# Mutating an antibody Fv against an Actinomycetes YciI family protein

Target, the YciI family protein: MADARTPSLLREDYWLVLSRPLPSTTAADIAALVDEHLAWLLVLESDGKILMSGPFLEGPAVGPGSGITVLRADSAEEASRLASQDPFVVAGLRTFDTYRWQLNEGSIGITVSLGTGTYTWH

Starting Fv: VH: EVKLVESGGGLVQPGGSLKLSCATSGFYFRLFDLYWVRQNSEKRLEWVAFIGDKDSERFYADIVKGRFTISRDNAKNTLYLQMSRLKSEDTAMYYCTRTFDLDWFLPDDNAYVSDWGQGTLVTVSA VL: DIQMTQTTSSLSASLGDRVTISCRASQDISGKLNWYQQKPDGTVKLLIFYADNLHSGVPSRFSGSGSGTDYSLTISNLEQEDIATYFCQQDESYPLTFGGGTKLEIL

The two are predicted to dock like this:
Amino acid sequence: MADARTPSLLREDYWLVLSRPLPSTTAADIAALVDEHLAWLLVLESDGKILMSGPFLEGPAVGPGSGITVLRADSAEEASRLASQDPFVVAGLRTFDTYRWQLNEGSIGITVSLGTGTYTWH
Amino acid sequence: EVKLVESGGGLVQPGGSLKLSCATSGFYFRLFDLYWVRQNSEKRLEWVAFIGDKDSERFYADIVKGRFTISRDNAKNTLYLQMSRLKSEDTAMYYCTRTFDLDWFLPDDNAYVSDWGQGTLVTVSA
Amino acid sequence: DIQMTQTTSSLSASLGDRVTISCRASQDISGKLNWYQQKPDGTVKLLIFYADNLHSGVPSRFSGSGSGTDYSLTISNLEQEDIATYFCQQDESYPLTFGGGTKLEIL
């Protein structure tokens, strides 16, 4: 039996995709494909393949199209295949590295307001 | 292909009301900020109203505050402008526009109008 | 409000010319300046964003430059399809404001 004084970590494995622009990639290059990129992301989200995704807004790694996408995939090969279908990658605008990433800690709060159909992050 | 199609313009008397619609397609409507911009008979462009992708953020040009209401229906991918107490100086071509926030691309916080509709003409005349 | 001034309201040029359209802001806008083209039929399109970034599909004969309060749009090798009115617009602060426009005509 687990010791009640020792917390049990979540220990859920995911594939983190770290995306970086090529040195030649400009903001205009990225802007031209934003709608295609969003379509790709939202299809993956609808298919249950994305845990979370977003761009870097500040920091030393910030650049055109930089960011992370955390995937639900069965293998490194599947994660790389999904990531390689990104229109930014197909167009040669950014590259990615994949990491087997374990989600252990965190807390997520959501309030859903039924009468208005809205939600709030906590 | 991104499309924004305005409708609902026409001739209206001073003091009257009119509701403009902007039907959109080719992009994920709920994720973008939207503006109404108008062009008067002297060809001057002026911003009229802004609505953010989140439902709480709306801004208006001072000359339309209290008379115009911007709204959006994300289920129908449609932007609206309700105009009340219309004046002759409201006569203009009204454009629906989509903006990007450049935070996705650059460290600076700025926005630009990426797409414009064809416009719908509002004439306020006795 | 930030005032945007295009002192030249109308400009005439010949095919193949190089033209420059100026835009001045009443205060520093840190490069947050956009250029739009309005064709005679009323169609408006983005040309340049953030002072010098060419929007997708815009011919390379268009370019933008400037900083601080002074900005310009340059059209090299002028073509017939460039007959239009050109507007600058700042997005440094609300309300977003436009210049008065520069109408380009081909002789």

The site centred on a largely hydrophobic helical stretch of the target, from Ala27 to Leu42. Heavy Tyr28, Phe32 and Trp104 gathered around target Leu38, while heavy Phe100, Phe105 and Leu106 covered target Ala27, Ile30, Ala31 and Val34. Heavy Arg98 formed a salt bridge with target Asp35. Light Phe49 and Ser56 rested on target Ala28 and Ala32, respectively.

Numbering runs sequentially along each chain, without an antibody scheme. None of these antibodies was made or assayed; all structures and outcomes were computed.

## Heavy F27N/D55H/W104I

This candidate gave a large predicted loss. It could not be placed reliably on the target, so its contacts were unknown. Heavy Trp104 had lain against target Leu38, and isoleucine may have been too small to replace it, although heavy Phe27, near target Asp35, also lost its ring. The starting Fv remained the parent sequence.

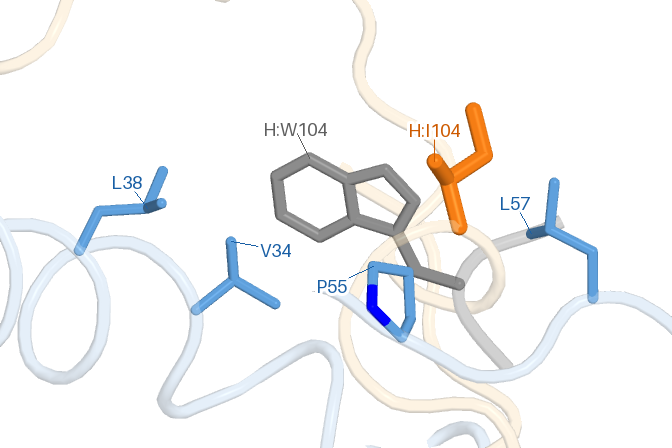
Heavy W104I overlaid on the parent pose near target Val34 and Leu38, with the old side chain gray, the new one orange and target residues blue. These views use one predicted model apiece and draw its polar contacts as dashes; a bond that most other predictions lack is treated as absent in the text.

## Heavy Y28F/F105L/N110I and light N53Q

Computed binding went up. Heavy Phe105 had covered target Ile30, Ala31 and Val34; leucine kept Ile30, reached Phe88 and made a backbone-to-backbone hydrogen bond with target Gly65. The smaller side chain may have let the loop settle closer, as heavy Leu102 and Pro107 also gained target Ala31 and Gly63, respectively.

Heavy Phe28 retained target Leu38, Ala39 and Leu42 without the hydroxyl, while heavy Ile110 and light Gln53 only grazed the surface. No mutation could be credited alone, and all four entered the parent sequence.

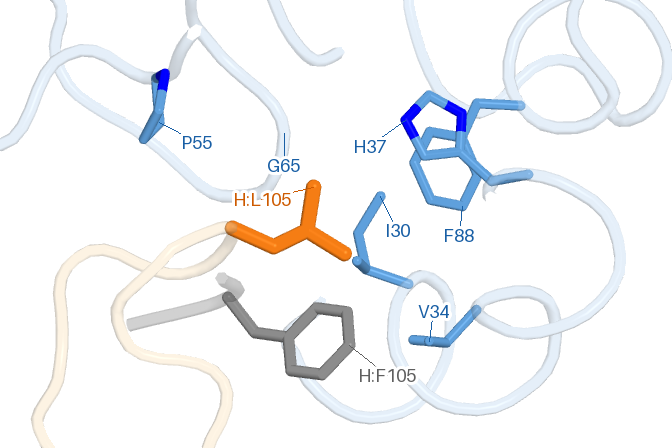
Heavy F105L near target Ile30, Gly65 and Phe88, with the old binder overlaid on the new pose.

## Heavy F28Y/R98Y and light F49M/L54I

These mutations were predicted to be severely damaging and were dropped. No dependable complex emerged. Heavy Tyr28 merely restored the starting residue, so likelier causes were the loss of heavy Arg98's charge opposite target Asp35 or of light Phe49's ring against target Ala28.

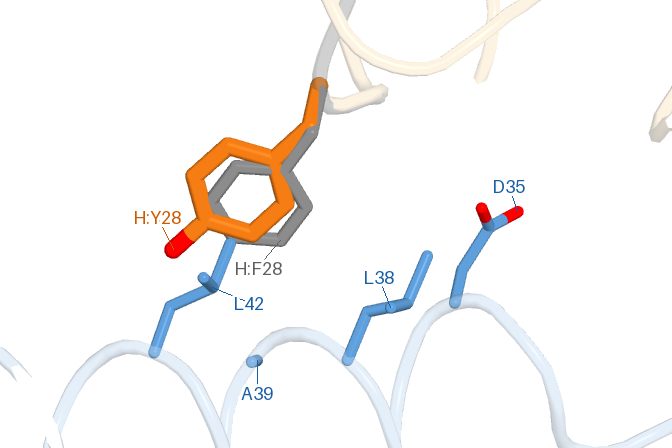
Heavy F28Y overlaid on the parent pose beside target Leu38, Ala39 and Leu42.

## Heavy D103G/L106M and light G31N

This set was predicted to be advantageous and became the new parent sequence. Heavy Met106 contacted target Ala27, Ile30 and Pro64, as leucine had. Heavy Gly103 skimmed target Pro55 and Leu57, and light Asn31 stayed off the interface.

Removing a charge beside nonpolar residues, or adding flexibility, may have improved the loop's fit. Heavy Pro107 traded target Gly63 for Leu57, heavy Leu31 gained target Leu42, and light Phe49 gained target Ala27, although heavy Trp104 lost target Val34.

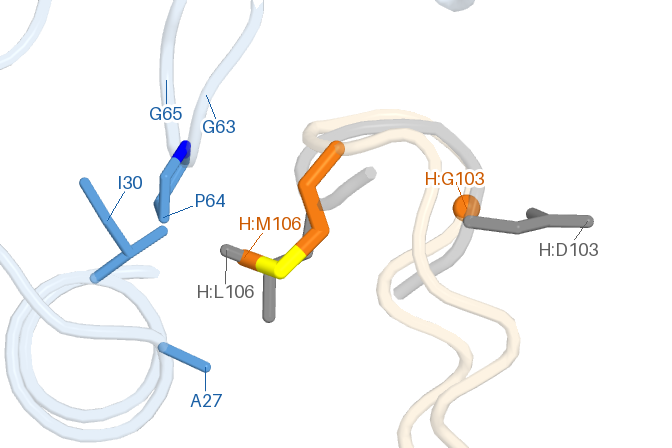
Heavy D103G/L106M with target Ala27, Ile30 and Pro64.

## Heavy L102N and light Q53W/L54I

Computed binding fell sharply, and the parent sequence stood. In that parent, light Gln53 lay against target Ala27 and Ala28 and hydrogen-bonded to the Ala28 backbone; tryptophan kept only Ala27. Polar heavy Asn102 lost leucine's faint contacts. The bond from heavy Leu105 to target Gly65 and the packing of heavy Leu31 also disappeared, suggesting a disturbance across the interface.

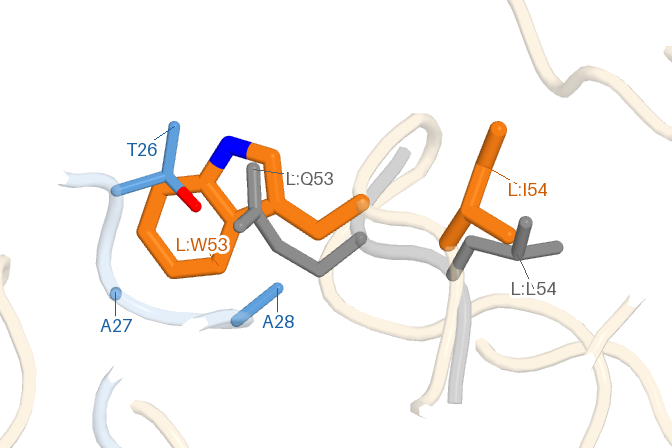
Light Q53W/L54I beside target Thr26, Ala27 and Ala28.

## Heavy R98K/P107V and light Q53I

This combination was expected to hurt badly and was set aside. Without a trustworthy pose, only the old contacts offered clues. Lysine kept the charge of heavy Arg98 but may have matched target Asp35 less well. Heavy Pro107 had braced against target Leu57 and Val62, and light Ile53 lacked glutamine's hydrogen-bonding amide.

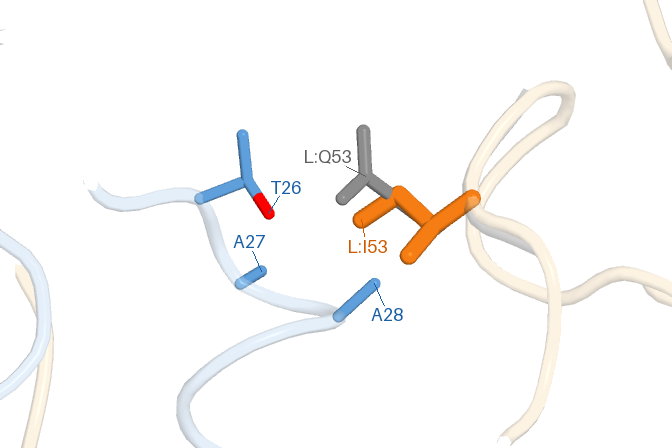
Light Q53I superimposed on the parent pose near target Ala27 and Ala28.

## Heavy R30G/F32L and light L54M

A large predicted loss ruled this candidate out. Heavy Phe32 had touched target Leu38, but leucine made no stable contact, perhaps lacking the ring's reach. Heavy Gly30 gave up arginine's glancing contact with target Leu42 and may have loosened the loop. Light position 54 remained marginal.

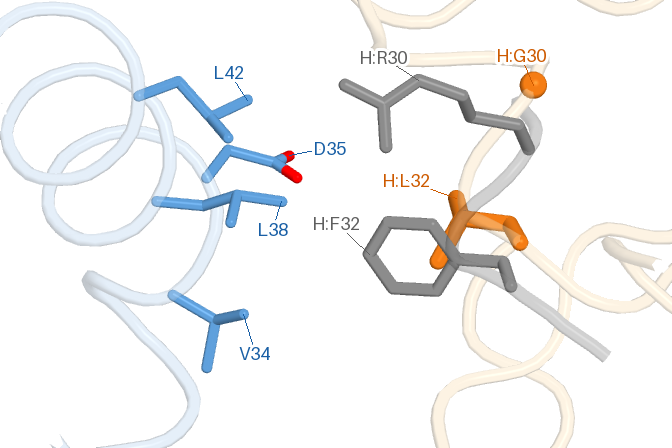
Heavy R30G/F32L with target Leu38 and Leu42.

## Heavy F28I/R98Y/L105I

By the model, this candidate was much less likely to bind, and it was not kept. Heavy Ile28 preserved phenylalanine's partners, but neutral heavy Tyr98 could not form the salt bridge to target Asp35. Heavy Ile105 lost target Phe88 and the Gly65 hydrogen bond, possibly because isoleucine branches closer to the backbone than leucine does.

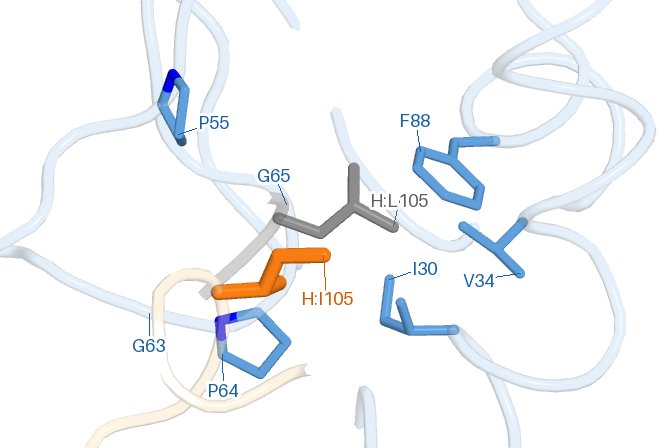
Heavy L105I among target Ile30, Gly65 and Phe88.

## Heavy F27L/L105N/P107S and light F49Y

Computed binding dropped steeply, leaving the parent sequence unchanged. No convincing placement was found. Heavy Asn105 and Ser107 put polar groups where the parent met nonpolar target Ile30, Phe88, Leu57 and Val62, a plausible mismatch. The hydroxyl of light Tyr49 and the loss of heavy Phe27 could also have contributed.

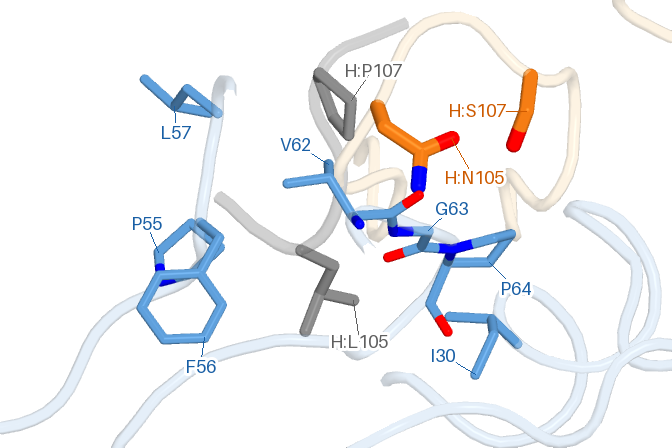
Heavy L105N/P107S overlaid on the parent pose near target Ile30, Leu57 and Val62.

## Heavy F28I/I110V/Y112S and light S56A

These mutations were predicted to be highly damaging and were discarded. Heavy Ile28 and light Ala56 kept their partners, and heavy positions 110 and 112 lost only slight contacts, so local changes explained little. Indirect effects may have mattered more: heavy Leu31, Trp104 and Leu105 lost target Leu42, His37 and Phe88, respectively.

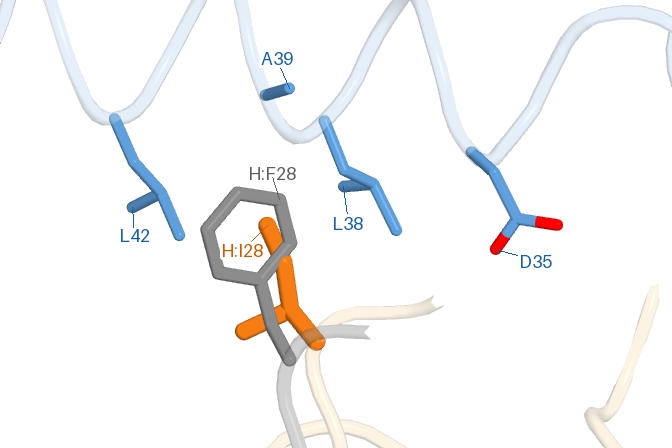
Heavy F28I beside target Leu38, Ala39 and Leu42.

## Heavy F28L/L31I/L105M

The predicted loss was large, and the parent sequence was retained. Heavy Met105 kept leucine's contacts and hydrogen bond and added target Val34. However, heavy Leu28 lost target Leu38 and Ala39, and heavy Ile31 lost target Leu42. Thinner coverage of that helix seemed the likelier cause.

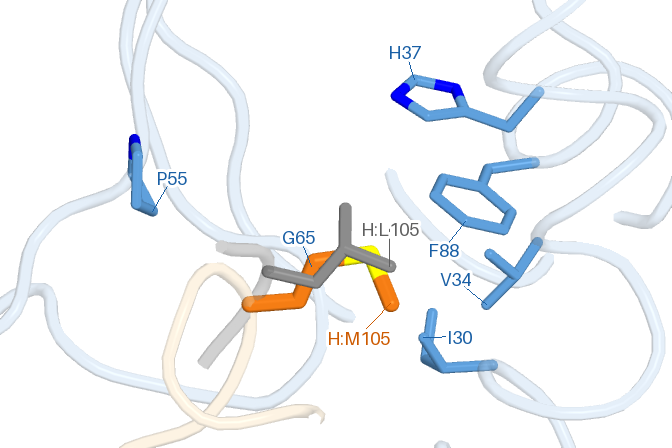
Heavy L105M among target Ile30, Val34, Gly65 and Phe88.

## Heavy D53Y/F100V/I110Y/Y112F

This set was predicted to be tolerated, with little net change, but was not carried forward. Heavy Val100 lost target Val34, while heavy Tyr110 settled against target Ala27 and light Gln53 lost its packing and hydrogen bond. The new tyrosine contact may have offset those losses. Heavy positions 53 and 112 still made little or no contact.

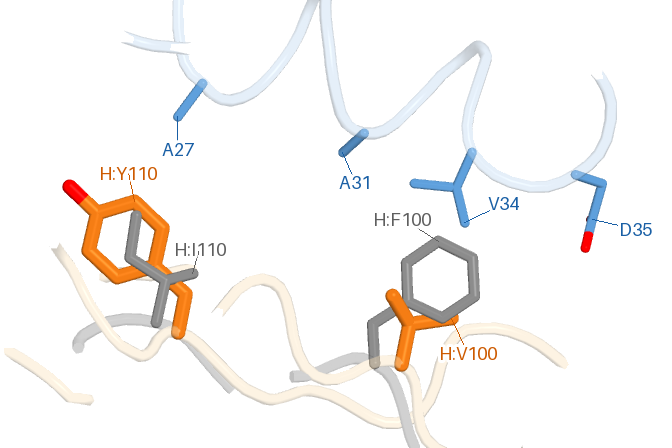
Heavy F100V/I110Y with target Ala27, Ala31 and Val34.

## Heavy G103D/L105G/Y112M

Computed binding went far down, and the candidate was rejected. With no side chain, heavy Gly105 gave up target Ile30 and Phe88, along with the Gly65 hydrogen bond. Heavy Trp104, Met106 and Pro107 shed contacts too. New packing of heavy Asp103 on target Leu57 and heavy Met112 on target Ala31 apparently could not compensate.

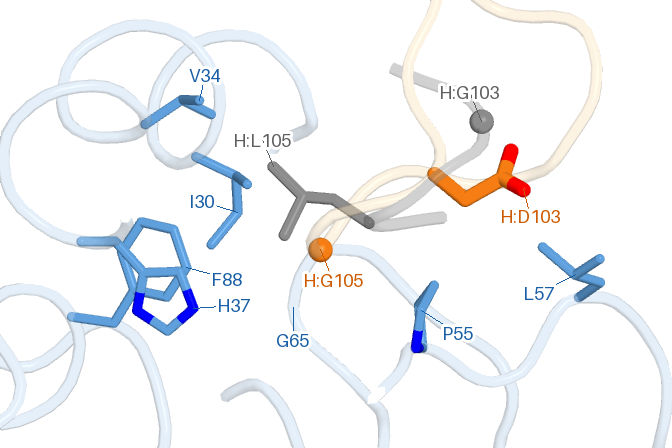
Heavy G103D/L105G with target Ile30, Leu57, Gly65 and Phe88.

## Heavy R98G/P107F and light Q53D/L54Y

The model made this candidate far less likely to bind, so the parent sequence stayed. Its pose was unresolved. Heavy Gly98 removed the partner of target Asp35, and heavy Phe107 swapped a compact, rigid residue for a bulky one. Light Asp53 was probably a poor substitute for neutral glutamine beside the target's alanines.

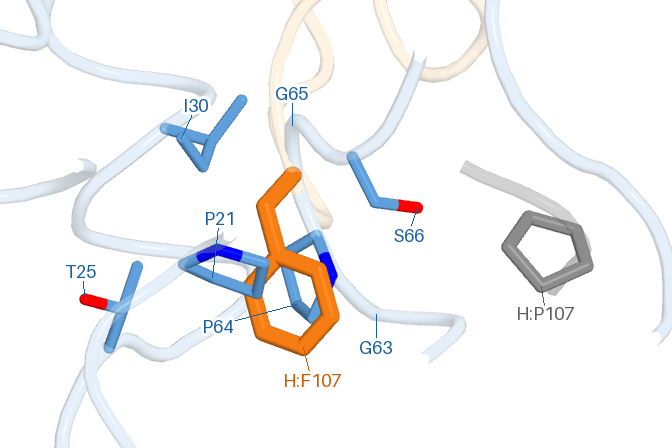
Heavy P107F superimposed on the parent pose near target Gly63, Pro64 and Gly65.

## Heavy F27Y/R98Q/I110V and light S56A

These mutations were expected to hurt greatly and were not adopted. No reliable complex was obtained. Heavy Val110 and light Ala56 had earlier been compatible with a pose, which pointed toward heavy Gln98, unable to form a salt bridge with target Asp35, or heavy Tyr27.

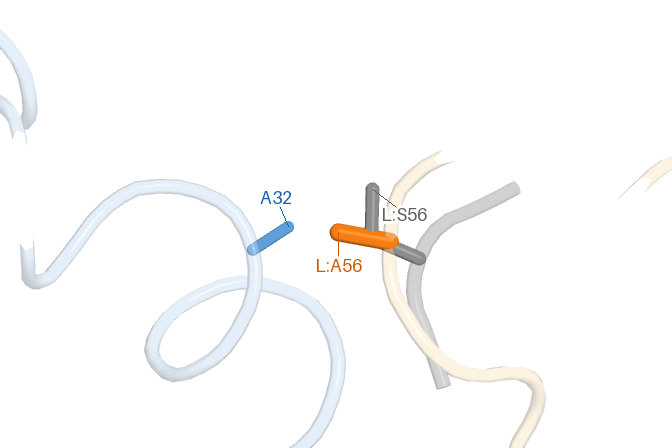
Light S56A beside target Ala32.

## The final sequence and what the predictions favored

The best design combined heavy Y28F/D103G/F105L/L106M/N110I with light G31N/N53Q. It showed a large predicted gain over the start, with moderate confidence in the modelled interface.

Final Fv: VH: EVKLVESGGGLVQPGGSLKLSCATSGFFFRLFDLYWVRQNSEKRLEWVAFIGDKDSERFYADIVKGRFTISRDNAKNTLYLQMSRLKSEDTAMYYCTRTFDLGWLMPDDIAYVSDWGQGTLVTVSA VL: DIQMTQTTSSLSASLGDRVTISCRASQDISNKLNWYQQKPDGTVKLLIFYADQLHSGVPSRFSGSGSGTDYSLTISNLEQEDIATYFCQQDESYPLTFGGGTKLEIL

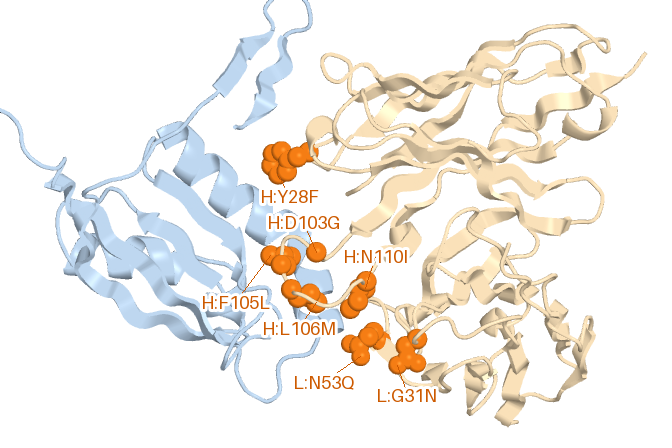
The final complex, with the target pale blue, the binder pale orange and side chains that differ from the start as orange spheres.

Because mutations always came in groups, preferences at single positions were inferences. Around target Leu38 and Leu42, the predictions favored broad hydrophobic cover: aromatics at heavy 28, 32 and 104, and leucine at heavy 31. Opposite target Asp35, they favored arginine at heavy 98; every candidate replacing it, even with lysine, suffered a large predicted loss.

In the heavy CDR3 loop, they favored glycine at 103 and nonpolar Leu105, Met106 and Pro107 against target Ile30, Phe88 and the nearby loop, with a backbone hydrogen bond to target Gly65. Light Phe49, Gln53 and Ser56 suited the target's alanine-rich patch, supplying a ring, an amide and a small side chain.

Heavy positions 53, 100, 110 and 112 tolerated one joint change. The predictions disfavored sets that removed the salt bridge, made heavy 105 polar or tiny, replaced heavy Phe27 or Pro107, or stripped the rings from around target Leu38.